A binder for this site has to meet a mixed surface, where nonpolar and aromatic side chains on helices and strands lie among acidic and basic ones. Covering the nonpolar parts is generally favorable, but any polar group buried along the way needs a partner to replace the water it loses. The target is a GTP-binding protein from Candidatus Thorarchaeota, possibly a single domain of it, and the binder is a 120-residue nanobody. All structures and outcomes here are computed, from predicted complexes assessed at their interface, and none is measured.

Target sequence: MKHISLALIGDQKVGKTTIVNLLHKEFENQGTTYQLSTGDILYTIWELQTSSFEPARIEIFSKSFLEASQPYYRFVIIVSDSSRDDVDKIKISMKFLRQIFPNTRFAIIANKQDFENSFSSKQIEQMIKLPTLGLSAVDTTHRERLLNFIAYLIESDTGL

Starting nanobody: QVQLVESGGGLVQPGGSLRLSCAASGFTVENVPMSWVRQAPGEGFEWVSSIDFSGTTKDGDSAKGRFTTSRDDAKNTLYLQMSNLQPEDTGVYYCATIHVTPLLRPKRSWGQGTQVTVSS

A model of the two together, with the target as the first chain:
């Protein structure tokens, strides 16, 4: 059984819950997570419910996530509202995040791409050097685009 | 159903140019990452180039400076513009993608390939 674990983190008001709602339509709510079993794959989605950059809370979250997930089949997906302030905050935080999530792959969801003055997903990718998907989470037609991004993360880095 | 159809291959002299096309159906090329991969006779597959969700391209070592990957969203088509072709570029060229099935499973899809032959 391949267990794919996705931790969605990000500051408040970046649209993190909206992303989770877009993802989990076929998932079963397990209280603190959302799960889907399909064939030989188990997907688990975790959402950090508070600001992701409060060190004590994210360290507690990381311990639980690491214990329940498989090395190299776990992802921390950082949700951003694509604003300058938020992107700068993510860039500053990356060293800390890599330290507390060992053996974990990182990616960015650049949300709110329809907002005026948002950085493009290409700009964010160049600034942060992580795989980046641009979308607007309130646009339900972007669900397939989001799922394809997750498939890409799973397949491109596992050598499968 | 996802389909990828390559075309534009052929016989060309060393130093020549070709433009390969990959017509896609069953998905929108803008919404998936796509790659060009080639296989020379009797060898394994070699990654040539990729274009990601942000439109950023990456080239393999053999393609740098000679090949350009692009896509046309209106025609739902991926392109590989090849220049200064050499005999070692001979092979079957495939376009490939990673997407999700209706059962929410990752899948790699490939076309049937197009033959490129570089010979005097």
């Amino acid at each position: 059984m391949k267990h794919i674990s996705l931790a969605l983190i990000g500051d408040q008001k970046v649209g993190k819950t909206t992303i989770v709602n877009l993802l989990h339509k076929e998932f079963e709510n397990q209280g603190t997570t959302y799960q889907l079993s399909t064939g030989d794959i188990l997907y688990t989605i975790w959402e950090l419910q508070t600001s992701s950059f409060e060190p004590a809370r994210i360290e507690i979250f990381s311990k639980s996530f690491l214990e329940a997930s498989q090395p190299y089949y776990r992802f921390v997906i950082i949700v951003s509202d694509s604003s300058r302030d938020d992107v700068d905050k993510i860039k500053i935080s990356m060293k800390f995040l890599r330290q507390i999530f060992p053996n974990t792959r990182f990616a960015i969801i650049a949300n709110k791409q329809d907002f005026e003055n948002s950085f493009s997903s290409k700009q964010i990718e160049q600034m942060i050097k992580l795989p980046t998907l641009g979308l607007s989470a309130v646009d339900t037609t972007h669900r397939e685009r989001l799922l394809n991004f997750i498939a890409y993360l799973i397949e491109s880095d596992t050598g499968l | 159903q996802v389909q990828l159809v390559e075309s534009g291959g052929g016989l060309v002299q060393p130093g020549g140019s070709l433009r390969l096309s990959c017509a896609a159906s069953g998905f929108t090329v803008e919404n998936v990452p796509m790659s060009w991969v080639r296989q020379a006779p009797g060898e394994g597959f070699e990654w040539v180039s990729s274009i990601d969700f942000s439109g950023t391209t990456k080239d393999g070592d053999s393609a740098k400076g000679r090949f350009t990957t692009s896509r046309d969203d209106a025609k739902n088509t991926l392109y590989l513009q090849m220049s200064n072709l050499q005999p070692e570029d001979t092979g079957v060229y495939y376009c490939a993608t990673i997407h999700v099935t209706p059962l929410l499973r990752p899948k790699r899809s490939w076309g049937q390939g197009t033959q490129v032959t570089v010979s005097s």

Residues are numbered sequentially along each chain, with no antibody numbering scheme. In the starting model, the binder's three variable loops, CDR1, CDR2 and CDR3, all meet the target helix that runs through Arg145, Asn148 and Tyr152. Each mutant is made from the best design so far and compared with it.

Bottom line on P106G: much poorer predicted binding. Pro106, in CDR3, packs against the target's Ala151, Ile154 and Glu155, whereas glycine only grazes Ala151, Glu155 and Leu160. The binder's Val100 picks up some packing, but its Ile98 loses touch with the target's Ala151, and the backbone hydrogen bonds from binder Asn31 to target Asn148 and from binder Leu103 to target Thr38 disappear. The proline ring probably both covers a nonpolar patch and stiffens the loop, and glycine can do neither.

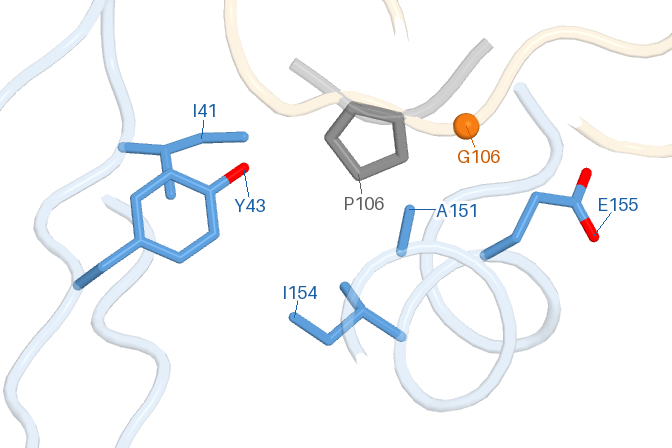
P106G beside target Ile41, Tyr43, Ala151, Ile154 and Glu155, with the old side chain in gray, the new one in orange and the target's residues in blue. Only one of the repeated predictions is pictured each time, with dashes for its possible hydrogen bonds; some don't hold up in repeat predictions, and the text doesn't count them.

Scoring V32K suggests far poorer binding to the target. Val32, in CDR1, rests against the target's Asn148. With lysine there, the complex cannot be modelled with confidence, so there are no new contacts to interpret. A long, charged side chain may simply not fit where a compact nonpolar one sits.

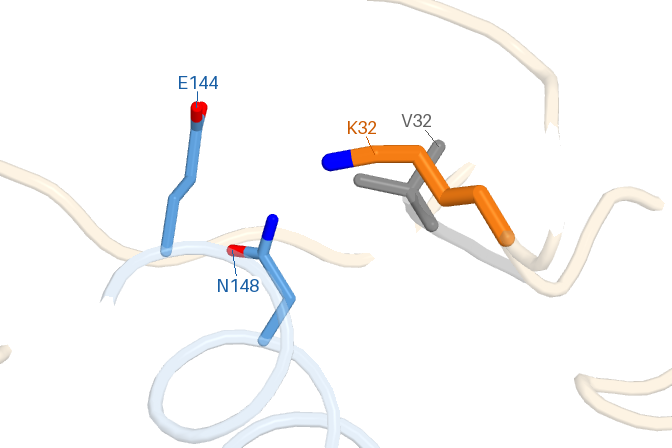
V32K with target Glu144 and Asn148.

S54Y yields a binder predicted to grip the target less firmly than the best design so far. Ser54, in CDR2, hydrogen-bonds to the target's Ser121 and packs against Lys122. Tyrosine keeps only a packing contact with Ser121, and the binder's Asn31 switches its hydrogen bond from the target's Arg145 to Glu144. The ring may be too bulky for this spot, nudging the binder into a less favorable position.

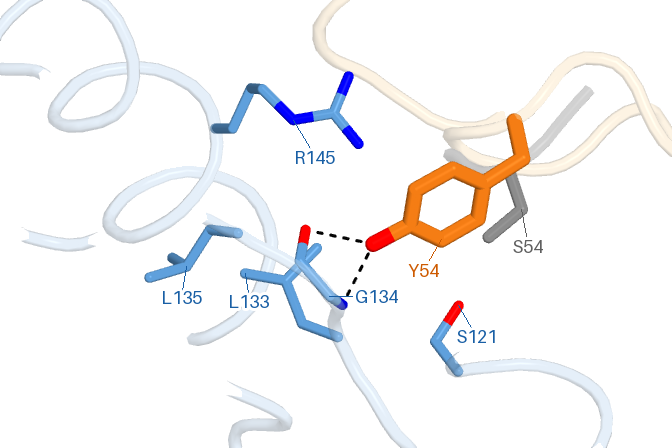
S54Y, with the old binder laid onto the new pose, near target Ser121, Leu133, Gly134, Leu135 and Arg145.

With mutant S54A, predicted binding is preserved. Alanine gives up the hydrogen bond to the target's Ser121 but packs against both Ser121 and Lys122. The hydroxyl therefore looks dispensable, which points to size as the more likely problem with tyrosine. With nothing gained, Ser54 stays.

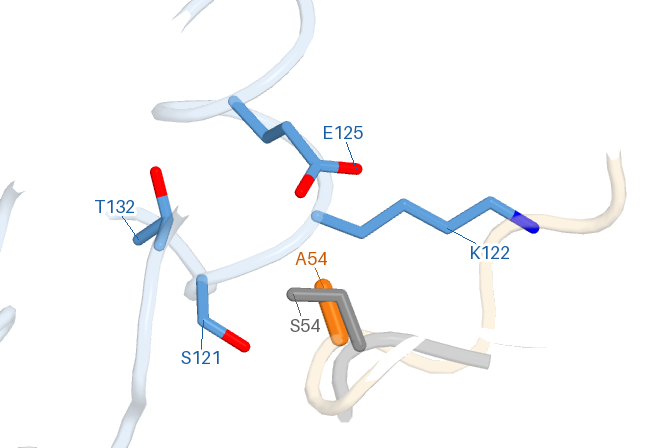
S54A with target Ser121, Lys122, Glu125 and Thr132.

The bottom line on I98V is poorer binding in the model. This CDR3 residue packs against the target's Ala151, Tyr152 and Glu155 both before and after the change, so its own contacts do not explain the result. The differences lie elsewhere. The binder's Ser54 gains a hydrogen bond to the target's Glu125, but in CDR1, Glu30 loses its backbone hydrogen bond to target Arg145, and Asn31 loses both its packing on Arg145 and its backbone hydrogen bond to Asn148. Isoleucine's extra carbon may help set how the binder sits on the helix.

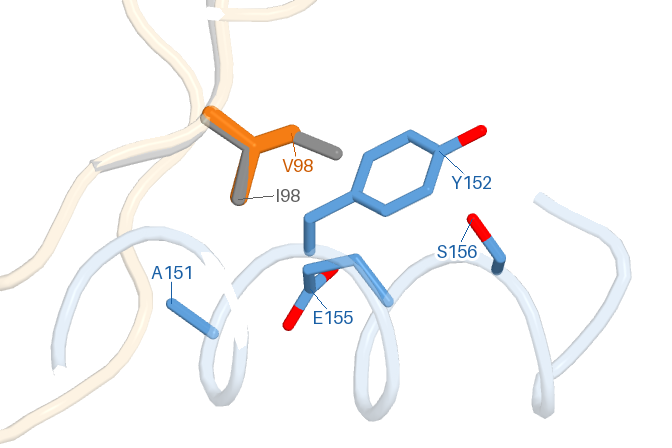
I98V with target Ala151, Tyr152, Glu155 and Ser156.

Scoring V100M predicts better binding to the target. Val100, in CDR3, packs on the target's Leu147 and makes a backbone hydrogen bond to Asn148. Methionine keeps both and also reaches Ile150 and Ala151. Its longer, flexible side chain seems to cover more of the helix's nonpolar face, enough to outweigh the loss of the hydrogen bond between binder Ser54 and target Ser121. Met100 is carried forward.

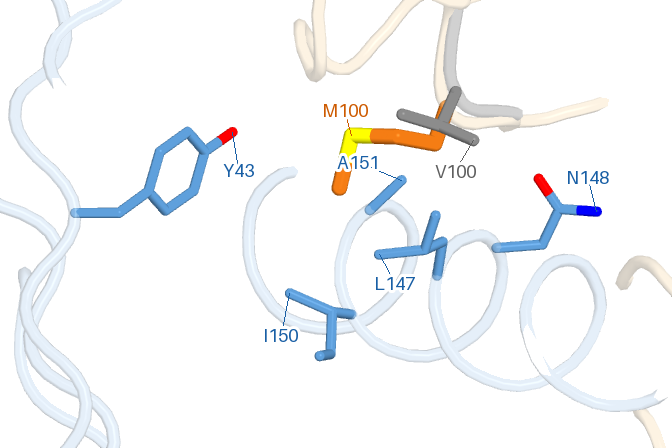
V100M with target Tyr43, Leu147, Asn148, Ile150 and Ala151.

P33F gives a binder expected to hold the target more firmly than the best design so far. In CDR1, proline and phenylalanine both pack against the target's Tyr152, and with the change the binder's Ser54 regains its hydrogen bond to target Ser121. The larger nonpolar side chain plausibly covers the tyrosine ring better, though freeing the backbone from proline could also contribute. Phe33 is kept alongside Met100.

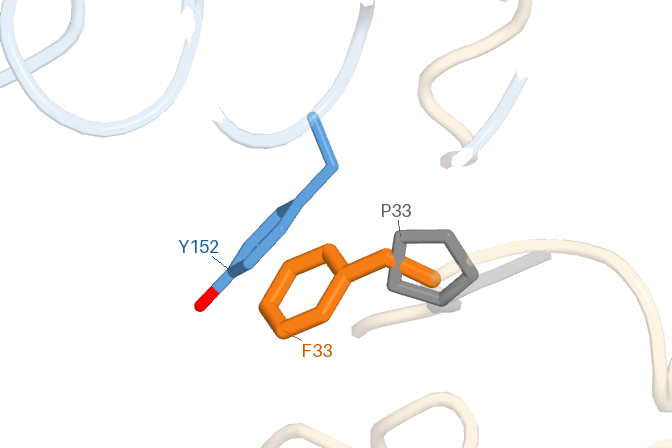
P33F with target Tyr152.

In the mutant combining F53Y, G55D and I98M, computed binding is diminished. Phe53, in CDR2, packs against the target's Leu133, Asn148, Phe149 and Tyr152 and makes a backbone hydrogen bond to Arg145. Tyrosine keeps Phe149 and Tyr152 but otherwise shifts toward Pro131, Thr132 and Glu125, hydrogen-bonding to the last. Binder position 55 only brushes the target's Lys122, whether glycine or aspartate, and Met98 lacks isoleucine's contact with target Tyr152.

Elsewhere, the binder gains some packing and its Glu30 forms a salt bridge with the target's Arg145, but CDR1 loses its backbone hydrogen bonds to Arg145 and Asn148, and Ser54 loses its bond to Ser121. The added hydroxyl may draw the ring at 53 out of a nonpolar seat, but no single change can be blamed.

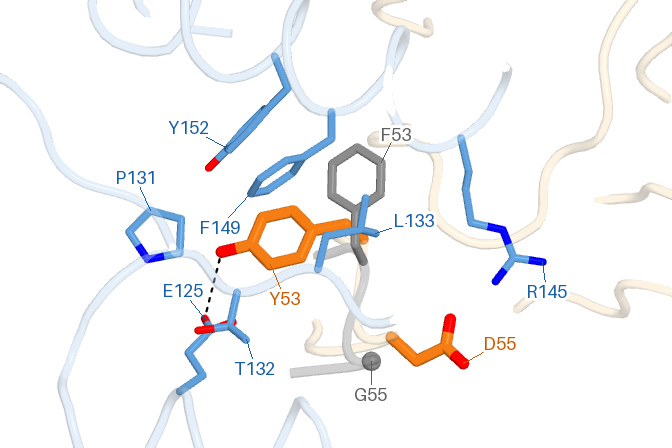
F53Y and G55D with target Glu125, Pro131, Thr132, Leu133, Arg145, Phe149 and Tyr152.

Bottom line on T56Y: predicted binding is essentially unaffected. Thr56, in CDR2, hydrogen-bonds to the target's Glu125, while tyrosine lies against Lys122, Glu125 and Gln126. Packing along these long polar side chains appears to be worth about as much as the hydrogen bond it replaces. The change is not kept.

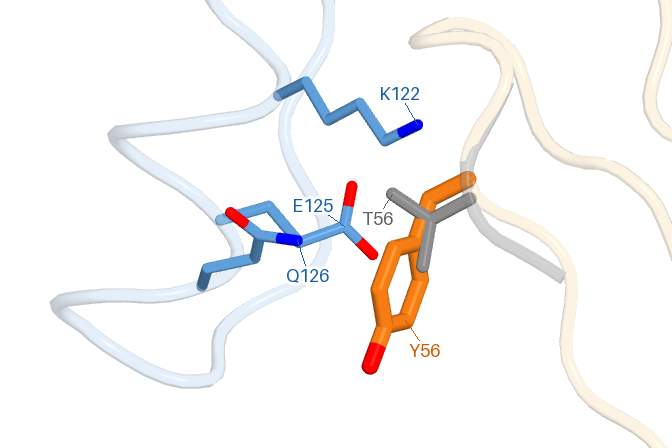
T56Y with target Lys122, Glu125 and Gln126.

Scoring N31W suggests little difference in binding. Asn31, in CDR1, hydrogen-bonds to and packs on the target's Arg145, and makes a backbone hydrogen bond to Asn148. Tryptophan retains only the packing, and the binder's Glu30 and Phe53 also lose their backbone bonds to Arg145. A broad ring against arginine may make up the difference, although the contacts alone would suggest a loss. Asn31 stays.

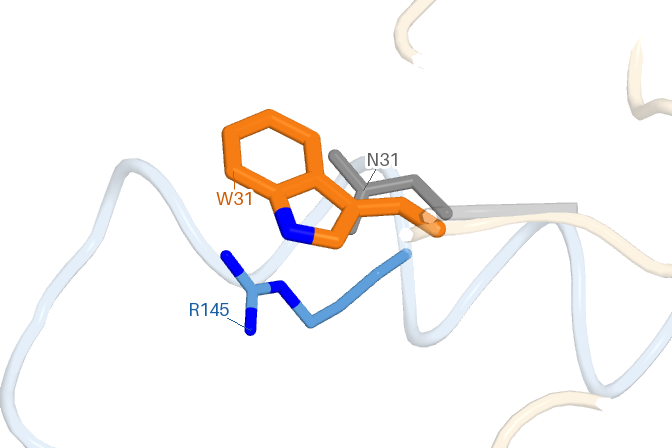
N31W with target Arg145.

F33M yields a binder that, in the model, grips the target about as firmly as the best design so far. Methionine packs against the target's Tyr152, as phenylalanine does. Position 33 thus does not seem to need an aromatic ring, and a sizeable nonpolar side chain may be enough. Phe33 remains in place.

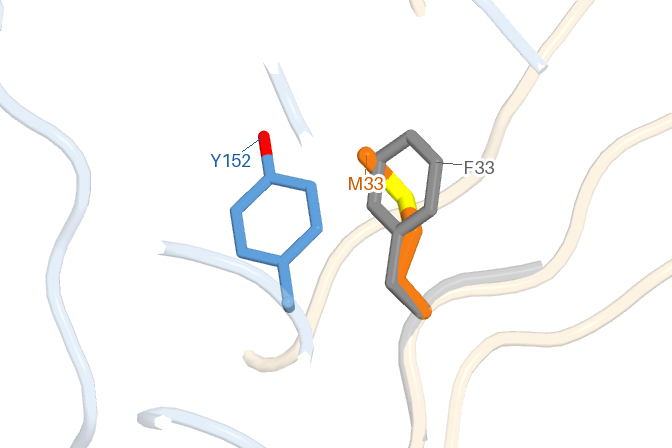
F33M with target Tyr152.

For the mutant carrying F33Q, R105W and P106D, predicted binding is greatly diminished. No reliable model of the complex emerges, so only the old contacts can be read. The binder's Phe33 covers target Tyr152. Its Arg105, in CDR3, forms a salt bridge with target Asp40, hydrogen-bonds to the backbone of Thr38 and packs on Ile41. Replacing the binder's Pro106 with aspartate would put a negative charge beside the target's Ile154 and Glu155. That fits the poor showing of glycine at 106, but any of these changes could be responsible.

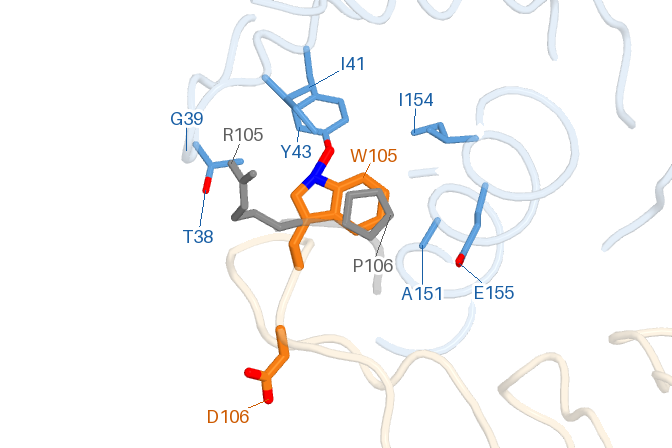
R105W and P106D with target Thr38, Gly39, Ile41, Tyr43, Ala151, Ile154 and Glu155.

The bottom line on E30R, T56I and L104W together is improved predicted binding. In CDR3, Leu104 packs on the target's Leu36 and Leu147 and makes a backbone hydrogen bond to Tyr43. Tryptophan keeps all of this, adds packing against Leu23, Phe27, Tyr43 and Ile150, and hydrogen-bonds to Glu26. Its indole suits a largely nonpolar pocket with a polar partner nearby.

In CDR1, Arg30 keeps the backbone hydrogen bond to the target's Arg145 and adds a salt bridge with Asp139, at the price of bringing a positive charge close to Arg145. In CDR2, Ile56 trades threonine's hydrogen bond to target Glu125 for packing on Lys122 and Glu125. The binder's Thr28 also gains a backbone hydrogen bond to target Glu144, while its Asn31 now packs on Glu144 and hydrogen-bonds to Thr141. The gain cannot be assigned to any one change, and all three are carried forward.

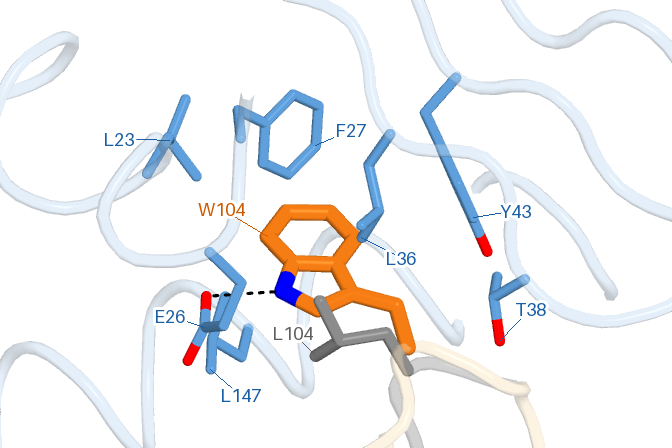
L104W with target Leu23, Glu26, Phe27, Leu36, Thr38, Tyr43 and Leu147.

Scoring H99Q points to unchanged binding. His99, in CDR3, makes only glancing contact with the target's Asn148 and Ala151. Glutamine packs against Asn148, but the binder's Val32 loses its own contact with that residue, and Thr28 loses its backbone hydrogen bond to target Glu144. The gain and losses seem to cancel, and His99 is retained.

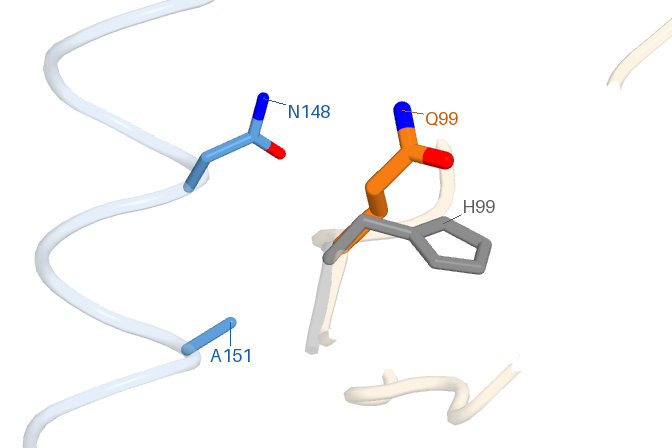
H99Q with target Asn148 and Ala151.

L103G produces a binder expected to grip the target just as firmly as the best design so far. This CDR3 position hydrogen-bonds to the target's Thr38 through its backbone, and glycine does so as leucine did. The side chain apparently adds little to the interface, but removing it brings no advantage, so Leu103 stays.

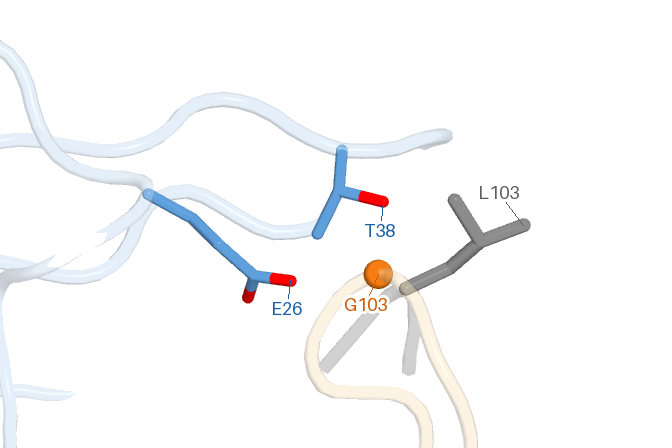
L103G with target Glu26 and Thr38.

With mutant I56M, modelled binding is preserved. Methionine keeps isoleucine's packing on the target's Lys122 and Glu125 and extends to Gln126. Meanwhile, the binder's Phe53 stops packing on target Arg145, and its Arg108 on Leu160. As with tyrosine, reaching Gln126 brings no net benefit, which suggests a tolerant position. Ile56 is kept.

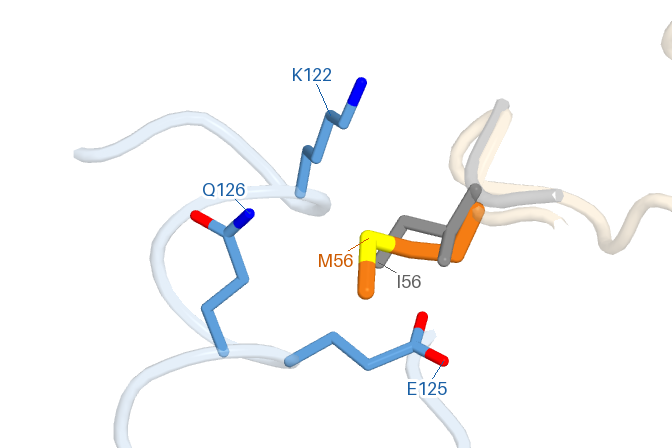
I56M with target Lys122, Glu125 and Gln126.

Bottom line on L103I: binding is predicted to be unaffected. The backbone hydrogen bond to the target's Thr38 persists, although the binder's Arg105 loses its bond to that residue's backbone. Leucine, glycine and isoleucine all fare alike at 103, as fits a contact made by the main chain. The change is not adopted.

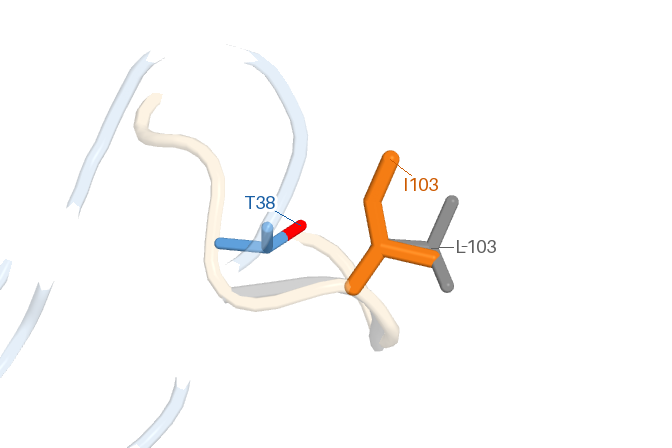
L103I with target Thr38.

The best design overall carries E30R, P33F, T56I, V100M and L104W. Its interface is modelled with confidence, and it is predicted to bind far better than the starting nanobody.

Final nanobody: QVQLVESGGGLVQPGGSLRLSCAASGFTVRNVFMSWVRQAPGEGFEWVSSIDFSGITKDGDSAKGRFTTSRDDAKNTLYLQMSNLQPEDTGVYYCATIHMTPLWRPKRSWGQGTQVTVSS

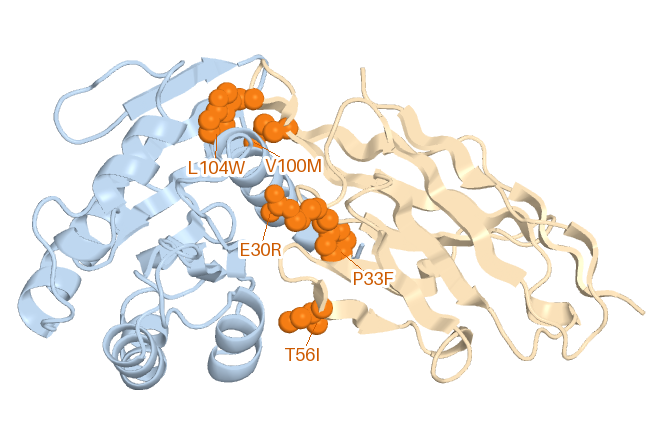
The whole final complex, with the target in pale blue, the binder in pale orange and the side chains that differ from the start as orange spheres.

What the predictions favor against this target is close nonpolar coverage of its helix from Leu147 to Glu155. On the binder, that means isoleucine over valine at 98, the reach of methionine at 100, proline at 106, and phenylalanine or methionine at 33 against the target's Tyr152. Phe53 lies against the target's Leu133, Phe149 and Tyr152, and Trp104 occupies the pocket lined by Leu23, Phe27, Leu36, Tyr43, Leu147 and Ile150, though neither position is tested alone.

Around this core, the favored design pairs charges, with binder Arg30 meeting target Asp139, Arg105 meeting Asp40 and Arg108 meeting Glu155. These pairings are features of the model whose separate worth is unknown. Binder positions 31, 56, 99 and 103 tolerate the alternatives tried, and 54 does best with a small side chain such as serine or alanine. The predictions argue against tyrosine at 54, lysine in place of the compact Val32, a shorter side chain at 98 and glycine at 106. They also disfavor F53Y with G55D and I98M, and especially F33Q with R105W and P106D, in each case as a combination.